The target is the bacterial flagellar secretion chaperone FliS: MAFRKKGLASYGEVSIQAGTAYADSVQLIQMLFDGLIDSLSAAEGQVERNEIEAKGQSLSRATRILLGLQGSLDIEKGGEIAANLADLYDYCTRRLMHANLKNDLEAIQEVKRLISEVREAWAQVPELLQQQQVASVG

The starting antibody Fv, numbered sequentially along its heavy (H:) and light (L:) chains, with target residues left unprefixed: VH: QVQLQESGPGLVKPSETLSLTCAVSGYSISSGVNWGWIRQPPGKGLEWIGSILHSGSTIYNPSLKSRVTISVDTSKNQFSLKLSSVTAADTAVYYCAGQNSGDLTFSNWGQGTLVTVSS VL: QSVLTQPPSVSAAPGQKVTISCSGSSSNIGLFFVSWYQQLPGTAPKRLIYDDSLRPSGIPDRFSGSKSGTSATLGITGLQTGDEADYYCGTFDLKIPNVFGGGTKLEIK

Predicted structure:
């Protein structure tokens, strides 16, 4: 699926293109990614230990964080790139709903992998700004 | 049992820097928890000052960002707050707290220390 | 002012119940999970509710939380004189990552 790789690069580009590469916006999204990955890691272990109620709580938190990440997107300035990220987050939400219903460890691991790729790109946003010298129009 | 304890001068002169330390016991400060500072002016509500993430990154309340520094000393199991250019408006009880990285809530709080800004 | 709006005070008799509201917006309560903190006189805040409705270990079930749209509610039943305290809602916000309500003083009369 091509959107996986576009999602990673597009999230970093959306933040830069918004002309708001606010330090606060970067750290705010970092907090959300950290919380999402922590919640997915907890759910992963809870499925492995058959802790069904706790797993449901962890996946519910993860889904709420995905909603927040989607709400942080500037669709007007990000255009197609932001739309692709929104589709990725929506896909991840649907996969987690499936994982919660079926106790599907592989679905949790898939979402964790996808989000980790986006998080890694996000951690490098300041470096990307330095490497790219400002294009004449962002 | 995790315990947090604030320490530092209780009186700071205007225009100087408020400096506080939070000692953490019963838990490693480098474990995957965020650490935050919250203040409460006398008779008023709670205001989040900022947090240091377990990744080492810091995030601050926009209203205070230009004056705030939060840092960690892992060798002493402590984290600290510096608030520069204080005025009487910075008089408050200052709390340190552990912030859960998943649910983002402040689960463990220190006792709080009153800092008065007065000449 | 506070990003999250709470009534300044509520009161009720011992044994009764009370609710405390917390009103926010689409950039905070509408997107994220709500927490509640109790601050007894002269003490630090203590977490009562997280993830909208979950209780930490040791919090009695007469404390409850709920959320609808951009508003949240703390419910307290079987009121005791020891419940007299200030209560704060808190949540994540897209502009100010951690925000608290202005606080509600619960008086037991």
């Amino acid at each position: 699926m091509a959107f996986r790789k576009k999602g990673l690069a597009s999230y970093g580009e959306v933040s830069i293109q918004a002309g708001t590469a606010y330090a606060d916006s970067v750290q705010l999204i970092q907090m959300l990614f950290d919380g999402l990955i922590d919640s997915l890691s907890a759910a992963e272990g809870q499925v492995e230990r058959n802790e069904i109620e706790a797993k449901g709580q962890s996946l519910s938190r993860a889904t709420r964080i995905l909603l927040g990440l989607q709400g942080s997107l500037d669709i007007e300035k990000g255009g197609e790139i932001a739309a692709n990220l929104a589709d990725l987050y929506d896909y991840c939400t649907r996969r987690l709903m499936h994982a919660n219903l079926k106790n599907d460890l592989e679905a949790i691991q898939e979402v964790k992998r996808l989000i980790s790729e986006v998080r890694e790109a996000w951690a490098q946003v300041p470096e990307l700004l330095q490497q790219q010298q400002v294009a004449s129009v962002g | 049992q995790v315990q947090l304890q604030e320490s530092g001068p209780g009186l700071v002169k205007p225009s100087e820097t408020l400096s506080l330390t939070c000692a953490v016991s019963g838990y490693s400060i480098s474990s995957g928890v965020n650490w935050g500072w919250i203040r409460q002016p006398p008779g008023k509500g709670l205001e989040w000052i900022g947090s240091i993430l377990h990744s080492g990154s810091t995030i601050y309340n926009p209203s205070l960002k230009s004056r705030v520094t939060i840092s960690v000393d892992t060798s002493k199991n402590q984290f600290s707050l510096k608030l520069s250019s204080v005025t009487a408006a910075d008089t408050a009880v200052y709390y340190c707290a552990g912030q859960n990285s998943g649910d983002l809530t402040f689960s463990n709080w220190g006792q709080g220390t009153l800092v008065t800004v007065s000449s | 002012q506070s990003v999250l709006t709470q009534p300044p005070s509520v009161s009720a008799a011992p044994g009764q119940k009370v609710t405390i509201s917390c009103s926010g917006s689409s950039s905070n309560i509408g997107l994220f999970f709500v927490s509640w903190y109790q601050q007894l006189p002269g003490t630090a805040p203590k977490r009562l509710i997280y993830d909208d409705s979950l209780r930490p270990s040791g919090i009695p079930d007469r404390f409850s939380g709920s959320k609808s749209g951009t508003s949240a509610t703390l419910g307290i039943t079987g009121l005791q004189t020891g419940d007299e305290a200030d209560y704060y809602c808190g949540t994540f916000d897209l502009k100010i990552p951690n925000v608290f309500g202005g606080g509600t003083k619960l008086e037991i009369k």

Every structure here, and every gain, loss or tie in binding, is a computational estimate rather than a measurement.

The first variant combines H:isoleucine 59 to valine, H:tyrosine 60 to valine, H:aspartate 103 to glutamate and L:phenylalanine 32 to glycine, which together are predicted to neither help nor hurt binding. In CDR-H2, the shorter H:Val59 keeps Gln27 but loses Leu28 and Met31. In CDR-L1, L:Gly32 gives up contact with Leu32 and Gly68 while retaining the backbone hydrogen bond to Arg64. L:Pro97 gains Met31, but the contacts do not fully explain why the losses cost so little. The starting design remains the parent.

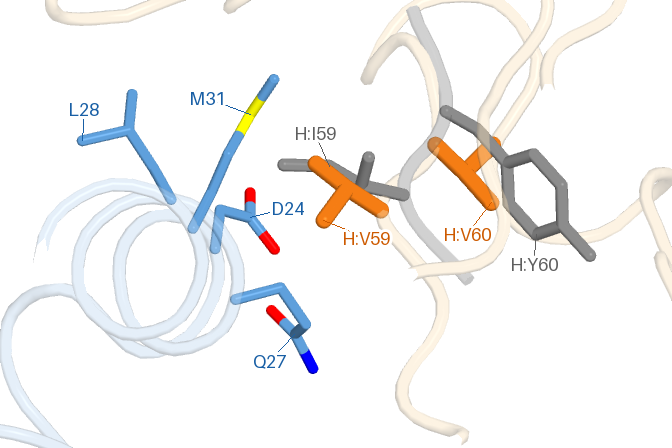
H:Ile59 to valine and H:Tyr60 to valine beside Asp24, Gln27, Leu28 and Met31, with old side chains gray, new ones orange and target residues blue. The close-ups each come from a single predicted structure, whose polar contacts are dashed; a bond that most other predictions lack is treated as absent in the text.

With H:histidine 54 to arginine and H:glycine 102 to serine, predicted binding is better than the parent's. H:His54 only grazes Asp34, whereas the long, positive arginine lies against it and forms a salt bridge with Asp38. In CDR-H3, H:Ser102 makes the same light contacts as glycine. Charge pairing is the likelier cause, though neither mutation is tested alone. This variant becomes the parent.

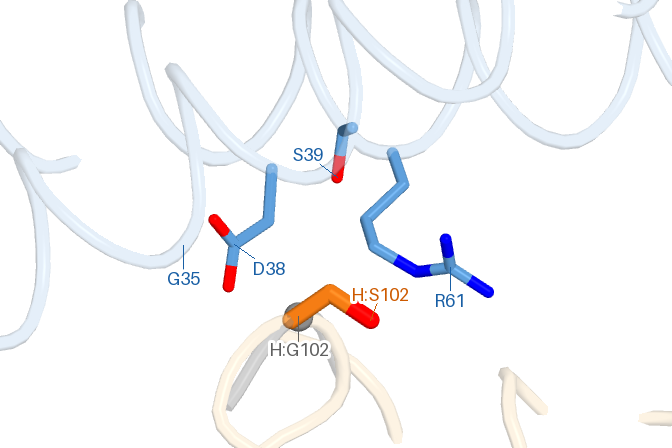
H:Gly102 to serine beside Gly35, Asp38, Ser39 and Arg61.

Introducing H:serine 57 to glycine, L:leucine 31 to threonine and L:leucine 94 to phenylalanine increases predicted affinity. The first two surrender a hydrogen bond to Gln30 and packing against Leu67 and Gly68. In CDR-L3, however, a loosely placed leucine gives way to a ring resting on Leu32, Gly68 and Ser72. Glycine leaves a helix surface open, which plausibly suits a flat aromatic partner. H:Leu104 also gains Met31, while L:Phe32 loses Leu32. All three mutations are carried forward.

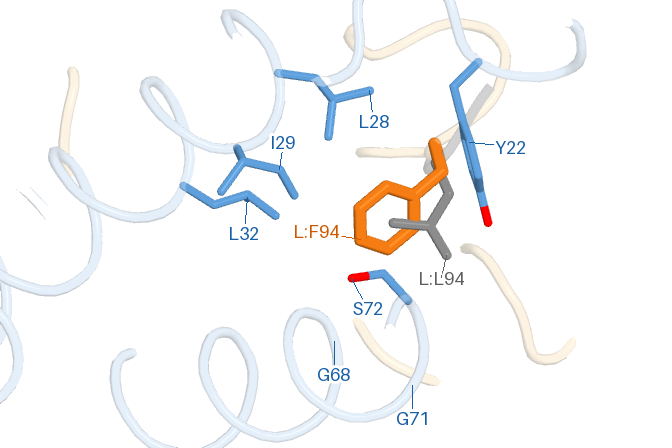
L:Leu94 to phenylalanine beside Leu28, Leu32, Gly68 and Ser72.

Pairing H:leucine 53 to tyrosine with H:serine 102 to glycine hurts predicted binding severely. H:Leu53 sits against Gln30 and Met31; tyrosine keeps Met31 and hydrogen-bonds to Gln30. Glycine changes little locally, but L:Phe33 loses Ile65 and L:Phe94 loses Gly68. The larger ring may disturb the fit across the interface. The parent stays.

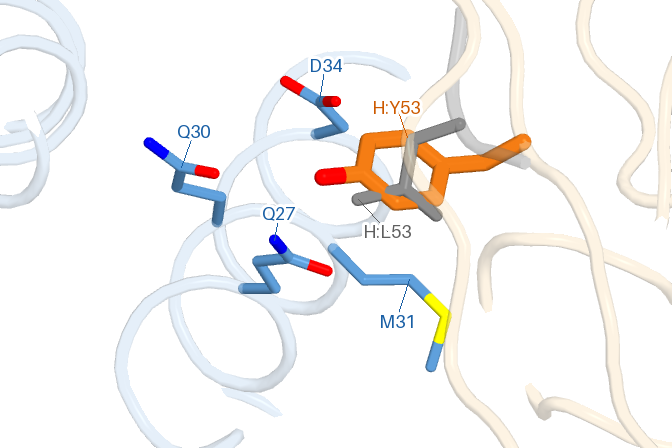
H:Leu53 to tyrosine beside Gln27, Gln30, Met31 and Asp34.

Predicted binding after H:leucine 53 to histidine, L:phenylalanine 92 to tyrosine and L:asparagine 98 to tyrosine is far worse than the parent's. No reliable complex emerges, so the new contacts are unknown. In the parent all three positions border Met31, with L:Phe92 also covering Leu28 and Leu32. Adding polar groups and bulk around this hydrophobic patch may be the problem. The variant is dropped.

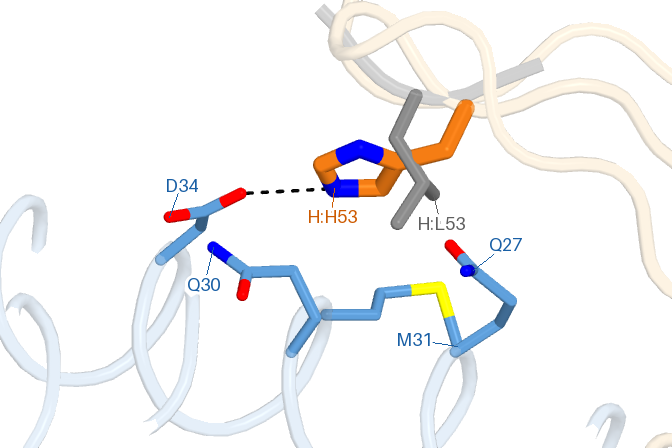
H:Leu53 to histidine beside Gln27, Gln30, Met31 and Asp34.

Reverting H:arginine 54 to histidine, H:serine 102 to glycine, L:threonine 31 to leucine and L:phenylalanine 94 to leucine lowers predicted affinity. Histidine hydrogen-bonds to Asp34 but offers no salt bridge to Asp38, and L:Leu94 only brushes the surface the ring covered. Recovered contacts with Leu67 and Leu32 apparently do not compensate. H:Gly57 on its own therefore falls short of the parent, which is retained.

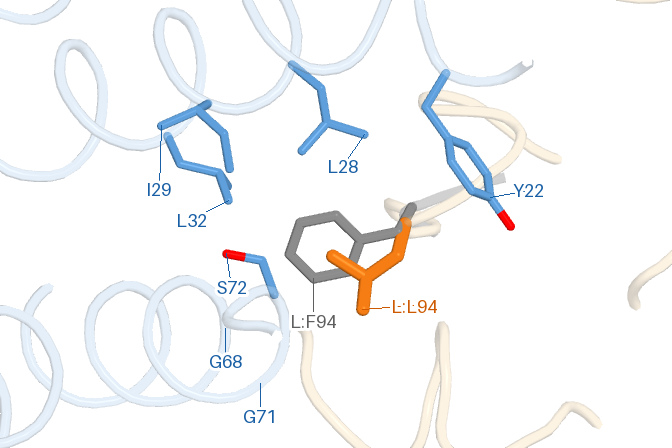
L:Phe94 to leucine beside Leu28, Leu32, Gly68 and Ser72.

Combining H:glycine 57 to alanine, L:aspartate 51 to isoleucine, L:phenylalanine 92 to histidine and L:phenylalanine 94 to aspartate is predicted to hurt binding badly. In CDR-L2, isoleucine still touches Arg61 but cannot form the salt bridge. L:His92 loses Leu32, and L:Asp94 trades the ring's packing for hydrogen bonds to Ser25 and Ser72. The binder shifts on the target, suggesting that these polar bonds poorly replace the lost charge pair and nonpolar cover. Nothing is kept.

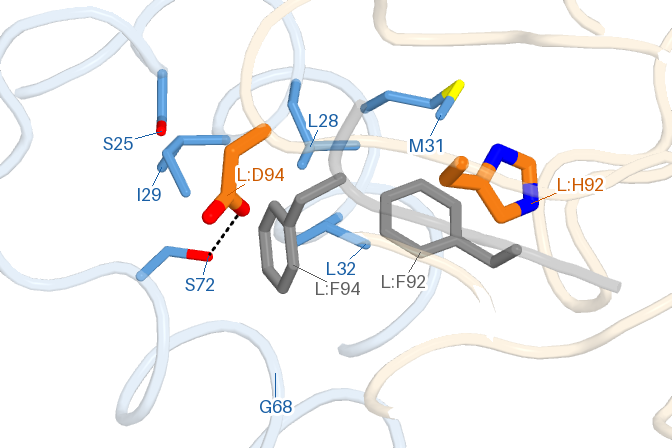
L:Phe94 to aspartate and L:Phe92 to histidine beside Ser25, Leu28, Met31, Leu32, Gly68 and Ser72.

After H:arginine 54 to alanine and L:phenylalanine 92 to glycine, computed binding is far below the parent's. Neither small residue holds a lasting contact, so the Asp38 salt bridge and this grip on Leu28, Met31 and Leu32 disappear together. The binder moves, also drawing H:Ile59 off Leu28 and L:Leu54 off Gln57. Either truncation could be responsible, and both are discarded.

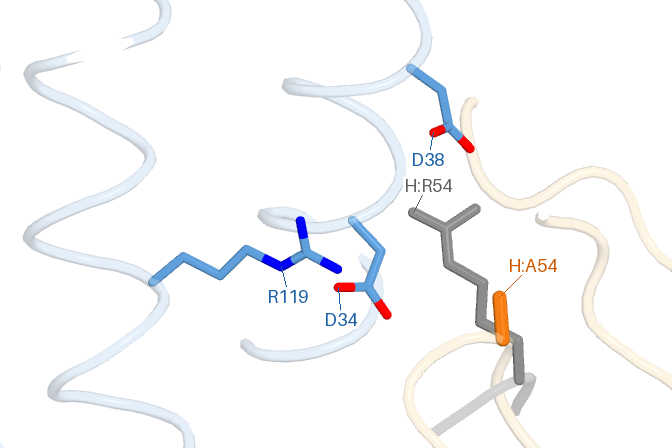
H:Arg54 to alanine beside Asp34, Asp38 and Arg119.

Introducing L:glycine 30 to methionine, L:phenylalanine 33 to methionine, L:phenylalanine 92 to leucine and L:proline 97 to alanine raises predicted affinity. L:Met30 only skims Arg64, while flexible L:Met33 preserves the ring's contacts with Arg61, Arg64 and Ile65. L:Leu92 keeps just Met31, and L:Ala97 eases away from Leu28. The gains lie elsewhere: framework H:Pro62 meets Ala21 and Tyr22, and H:Ser102 hydrogen-bonds to Ser39. Slimmer side chains may let the heavy chain settle more closely. This variant is the new parent.

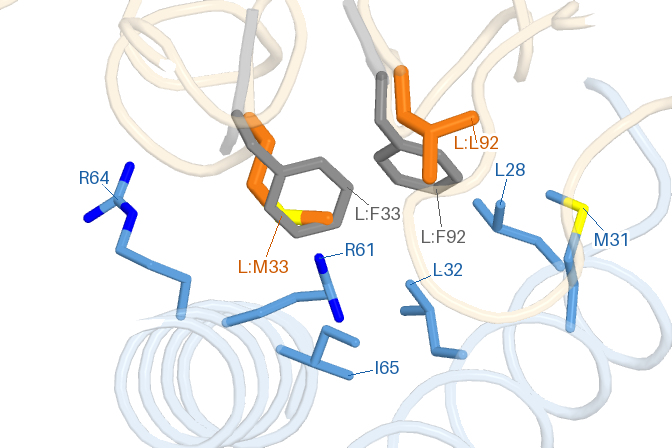
L:Phe33 to methionine and L:Phe92 to leucine beside Leu28, Met31, Leu32, Arg61, Arg64 and Ile65.

Together, H:leucine 53 to tryptophan and L:isoleucine 96 to leucine hurt predicted binding greatly. H:Leu53 spans Gln27, Gln30 and Met31, but tryptophan holds only Gln27, and neighbouring H:Arg54 loses its packing and salt bridge with Asp34. Since L:Ile96 has only a faint contact with Ala23 to lose, the oversized ring is the likelier cause. The parent stands.

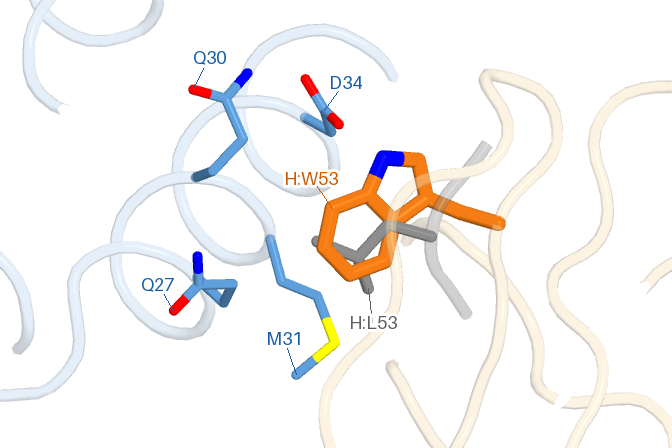
H:Leu53 to tryptophan beside Gln27, Gln30, Met31 and Asp34.

With H:leucine 104 to lysine, L:phenylalanine 32 to isoleucine and L:leucine 92 to valine, modelled binding is worse than the parent's. Lysine reaches Met31 and Leu32 and hydrogen-bonds to the Met31 backbone, but placing a charge in nonpolar surroundings is probably costly. L:Ile32 loosens the hold on Leu32, while L:Val92 keeps Met31. None is adopted.

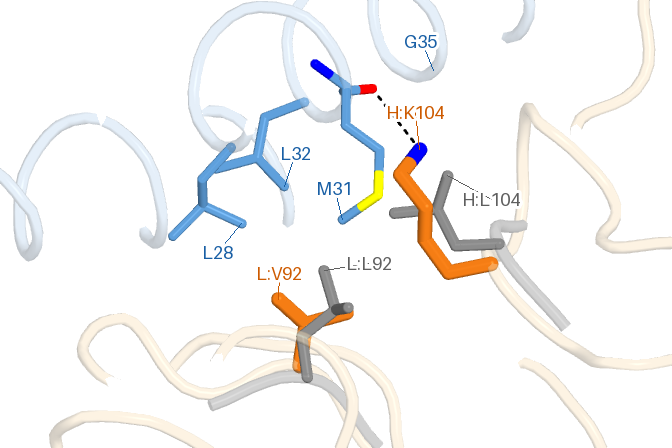
H:Leu104 to lysine and L:Leu92 to valine beside Leu28, Met31, Leu32 and Gly35.

Introducing H:asparagine 34 to aspartate, H:arginine 54 to valine, L:methionine 33 to lysine and L:phenylalanine 94 to leucine sharply decreases predicted affinity. The complex cannot be placed with confidence, so only the parent offers clues. Valine cannot pair with Asp34 or Asp38, lysine would face the like-charged Arg61 and Arg64, and H:Asp34 would bring charge near Met31. The ring over Gly68, Gly71 and Ser72 also goes. The parent is unchanged.

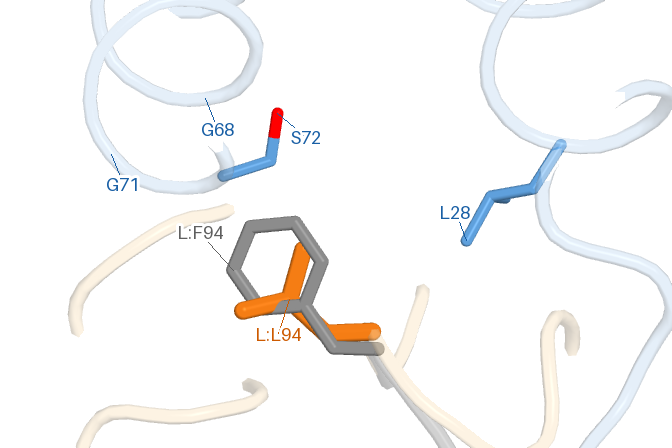
L:Phe94 to leucine, laid onto the parent's pose, beside Leu28, Gly68, Gly71 and Ser72.

The combination of H:leucine 53 to glutamate, H:serine 102 to threonine, L:methionine 30 to serine and L:lysine 95 to glutamate is expected to hurt binding severely. H:Glu53 brings a negative charge close to target Asp34, which H:Arg54 releases. H:Thr102 keeps the hydrogen bond to Arg61 but not to Ser39. L:Glu95 loses lysine's packing against Tyr22 and its backbone hydrogen bond with Ala23. New heavy-chain contacts with Asp24 seem insufficient to offset this, and the variant is set aside.

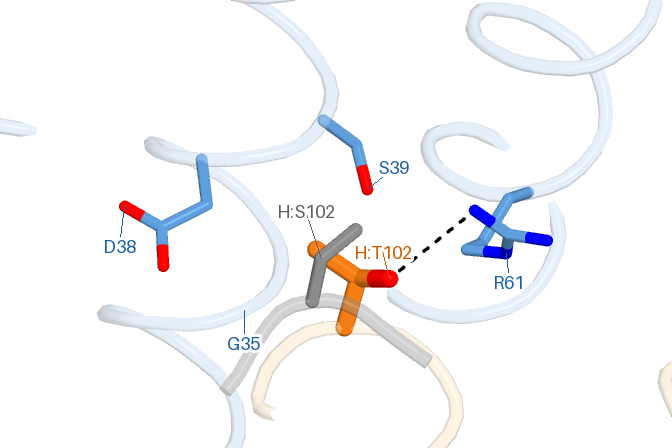
H:Ser102 to threonine beside Gly35, Asp38, Ser39 and Arg61.

Computed binding after H:leucine 53 to asparagine, L:isoleucine 29 to glycine, L:lysine 95 to aspartate and L:isoleucine 96 to threonine is much worse than the parent's. Asparagine is close to leucine in size yet makes no stable contact, suggesting that the site needs nonpolar character too. L:Asp95 lets go of Tyr22 and Ala23, while the other two positions lose only marginal contacts. The parent is kept.

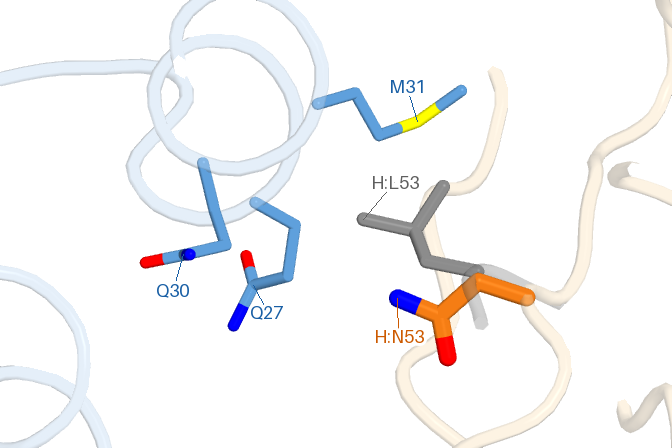
H:Leu53 to asparagine beside Gln27, Gln30 and Met31.

Introducing H:leucine 53 to threonine, H:glycine 57 to arginine and H:leucine 104 to threonine reduces predicted affinity. Both threonines, shorter and more polar than leucine, lose the target, leaving Met31 less covered. H:Arg57 reaches Gln30 and the Ala123 backbone, and H:Lys65 gains a salt bridge with Asp24, but H:Arg54 loses its bridge to Asp34. The new polar contacts appear not to repay these losses, so the parent remains.

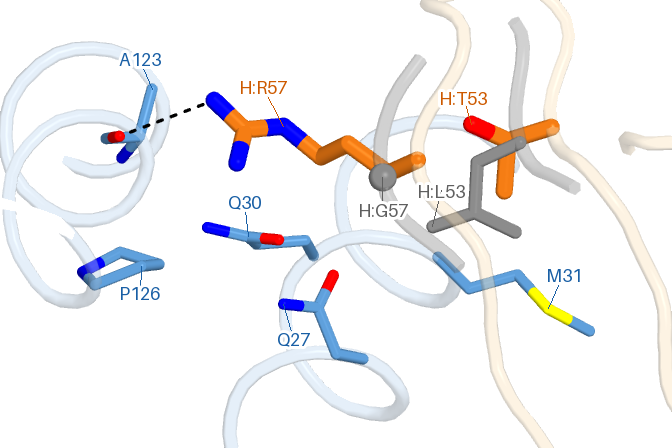
H:Gly57 to arginine and H:Leu53 to threonine beside Gln27, Gln30, Met31, Ala123 and Pro126.

Pairing H:serine 101 to lysine with L:phenylalanine 32 to aspartate hurts predicted binding greatly. H:Ser101 hydrogen-bonds to Asp38 and, backbone to backbone, to Gly35. Lysine loses the Gly35 bond and forms a salt bridge with Asp38, but H:Arg54 loses its own, suggesting that they compete for one carboxylate. L:Asp32 contacts Arg64 instead of Leu32. Neither mutation is kept.

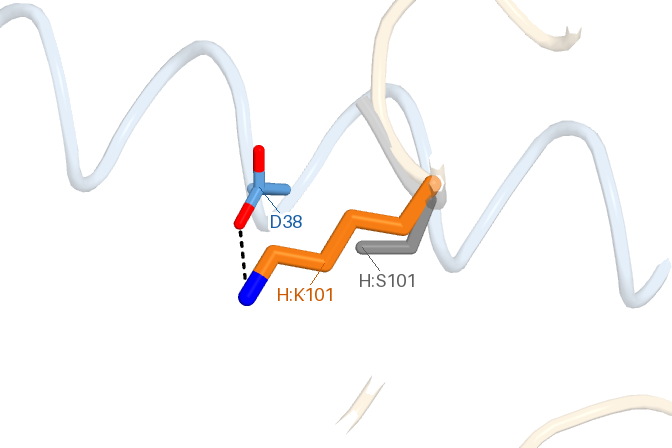
H:Ser101 to lysine beside Asp38.

The best design is the ninth variant, which has a confidently modelled interface and is predicted to bind far better than the start: VH: QVQLQESGPGLVKPSETLSLTCAVSGYSISSGVNWGWIRQPPGKGLEWIGSILRSGGTIYNPSLKSRVTISVDTSKNQFSLKLSSVTAADTAVYYCAGQNSSDLTFSNWGQGTLVTVSS VL: QSVLTQPPSVSAAPGQKVTISCSGSSSNIMTFMVSWYQQLPGTAPKRLIYDDSLRPSGIPDRFSGSKSGTSATLGITGLQTGDEADYYCGTLDFKIANVFGGGTKLEIK

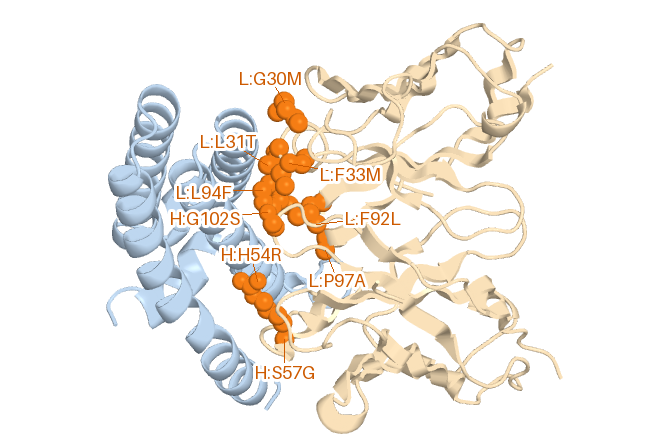
The final complex, with the target pale blue, the binder pale orange and side chains that differ from the start as orange spheres.

On FliS, the predictions favor moderately sized nonpolar side chains around Met31: leucines at H:53, H:104 and L:92, with H:Ile59 on Leu28 and L:Phe32 on Leu32. Every variant replacing H:Leu53 fares worse, although each carries other mutations. The acidic Asp34 and Asp38 suit arginine at H:54, despite the nearby Arg119, alongside small hydrogen-bonding serines at H:101 and H:102.

Across the interface, the predictions favor L:Asp51 opposite Arg61, an uncharged methionine or phenylalanine at L:33 along Arg61, Arg64 and Ile65, and an aromatic ring at L:94 over Gly68, Gly71 and Ser72. H:Pro62 and L:Lys95 extend the contact onto the loop from Ala21 to Ala23.

They disfavor rings or polar residues at H:53, charge beside Met31, acids at L:94 or L:95, and a second positive side chain competing for Asp38. Because the mutations always come in groups, these preferences are inferences, but new hydrogen bonds and salt bridges repeatedly fail to rescue variants that give up nonpolar packing.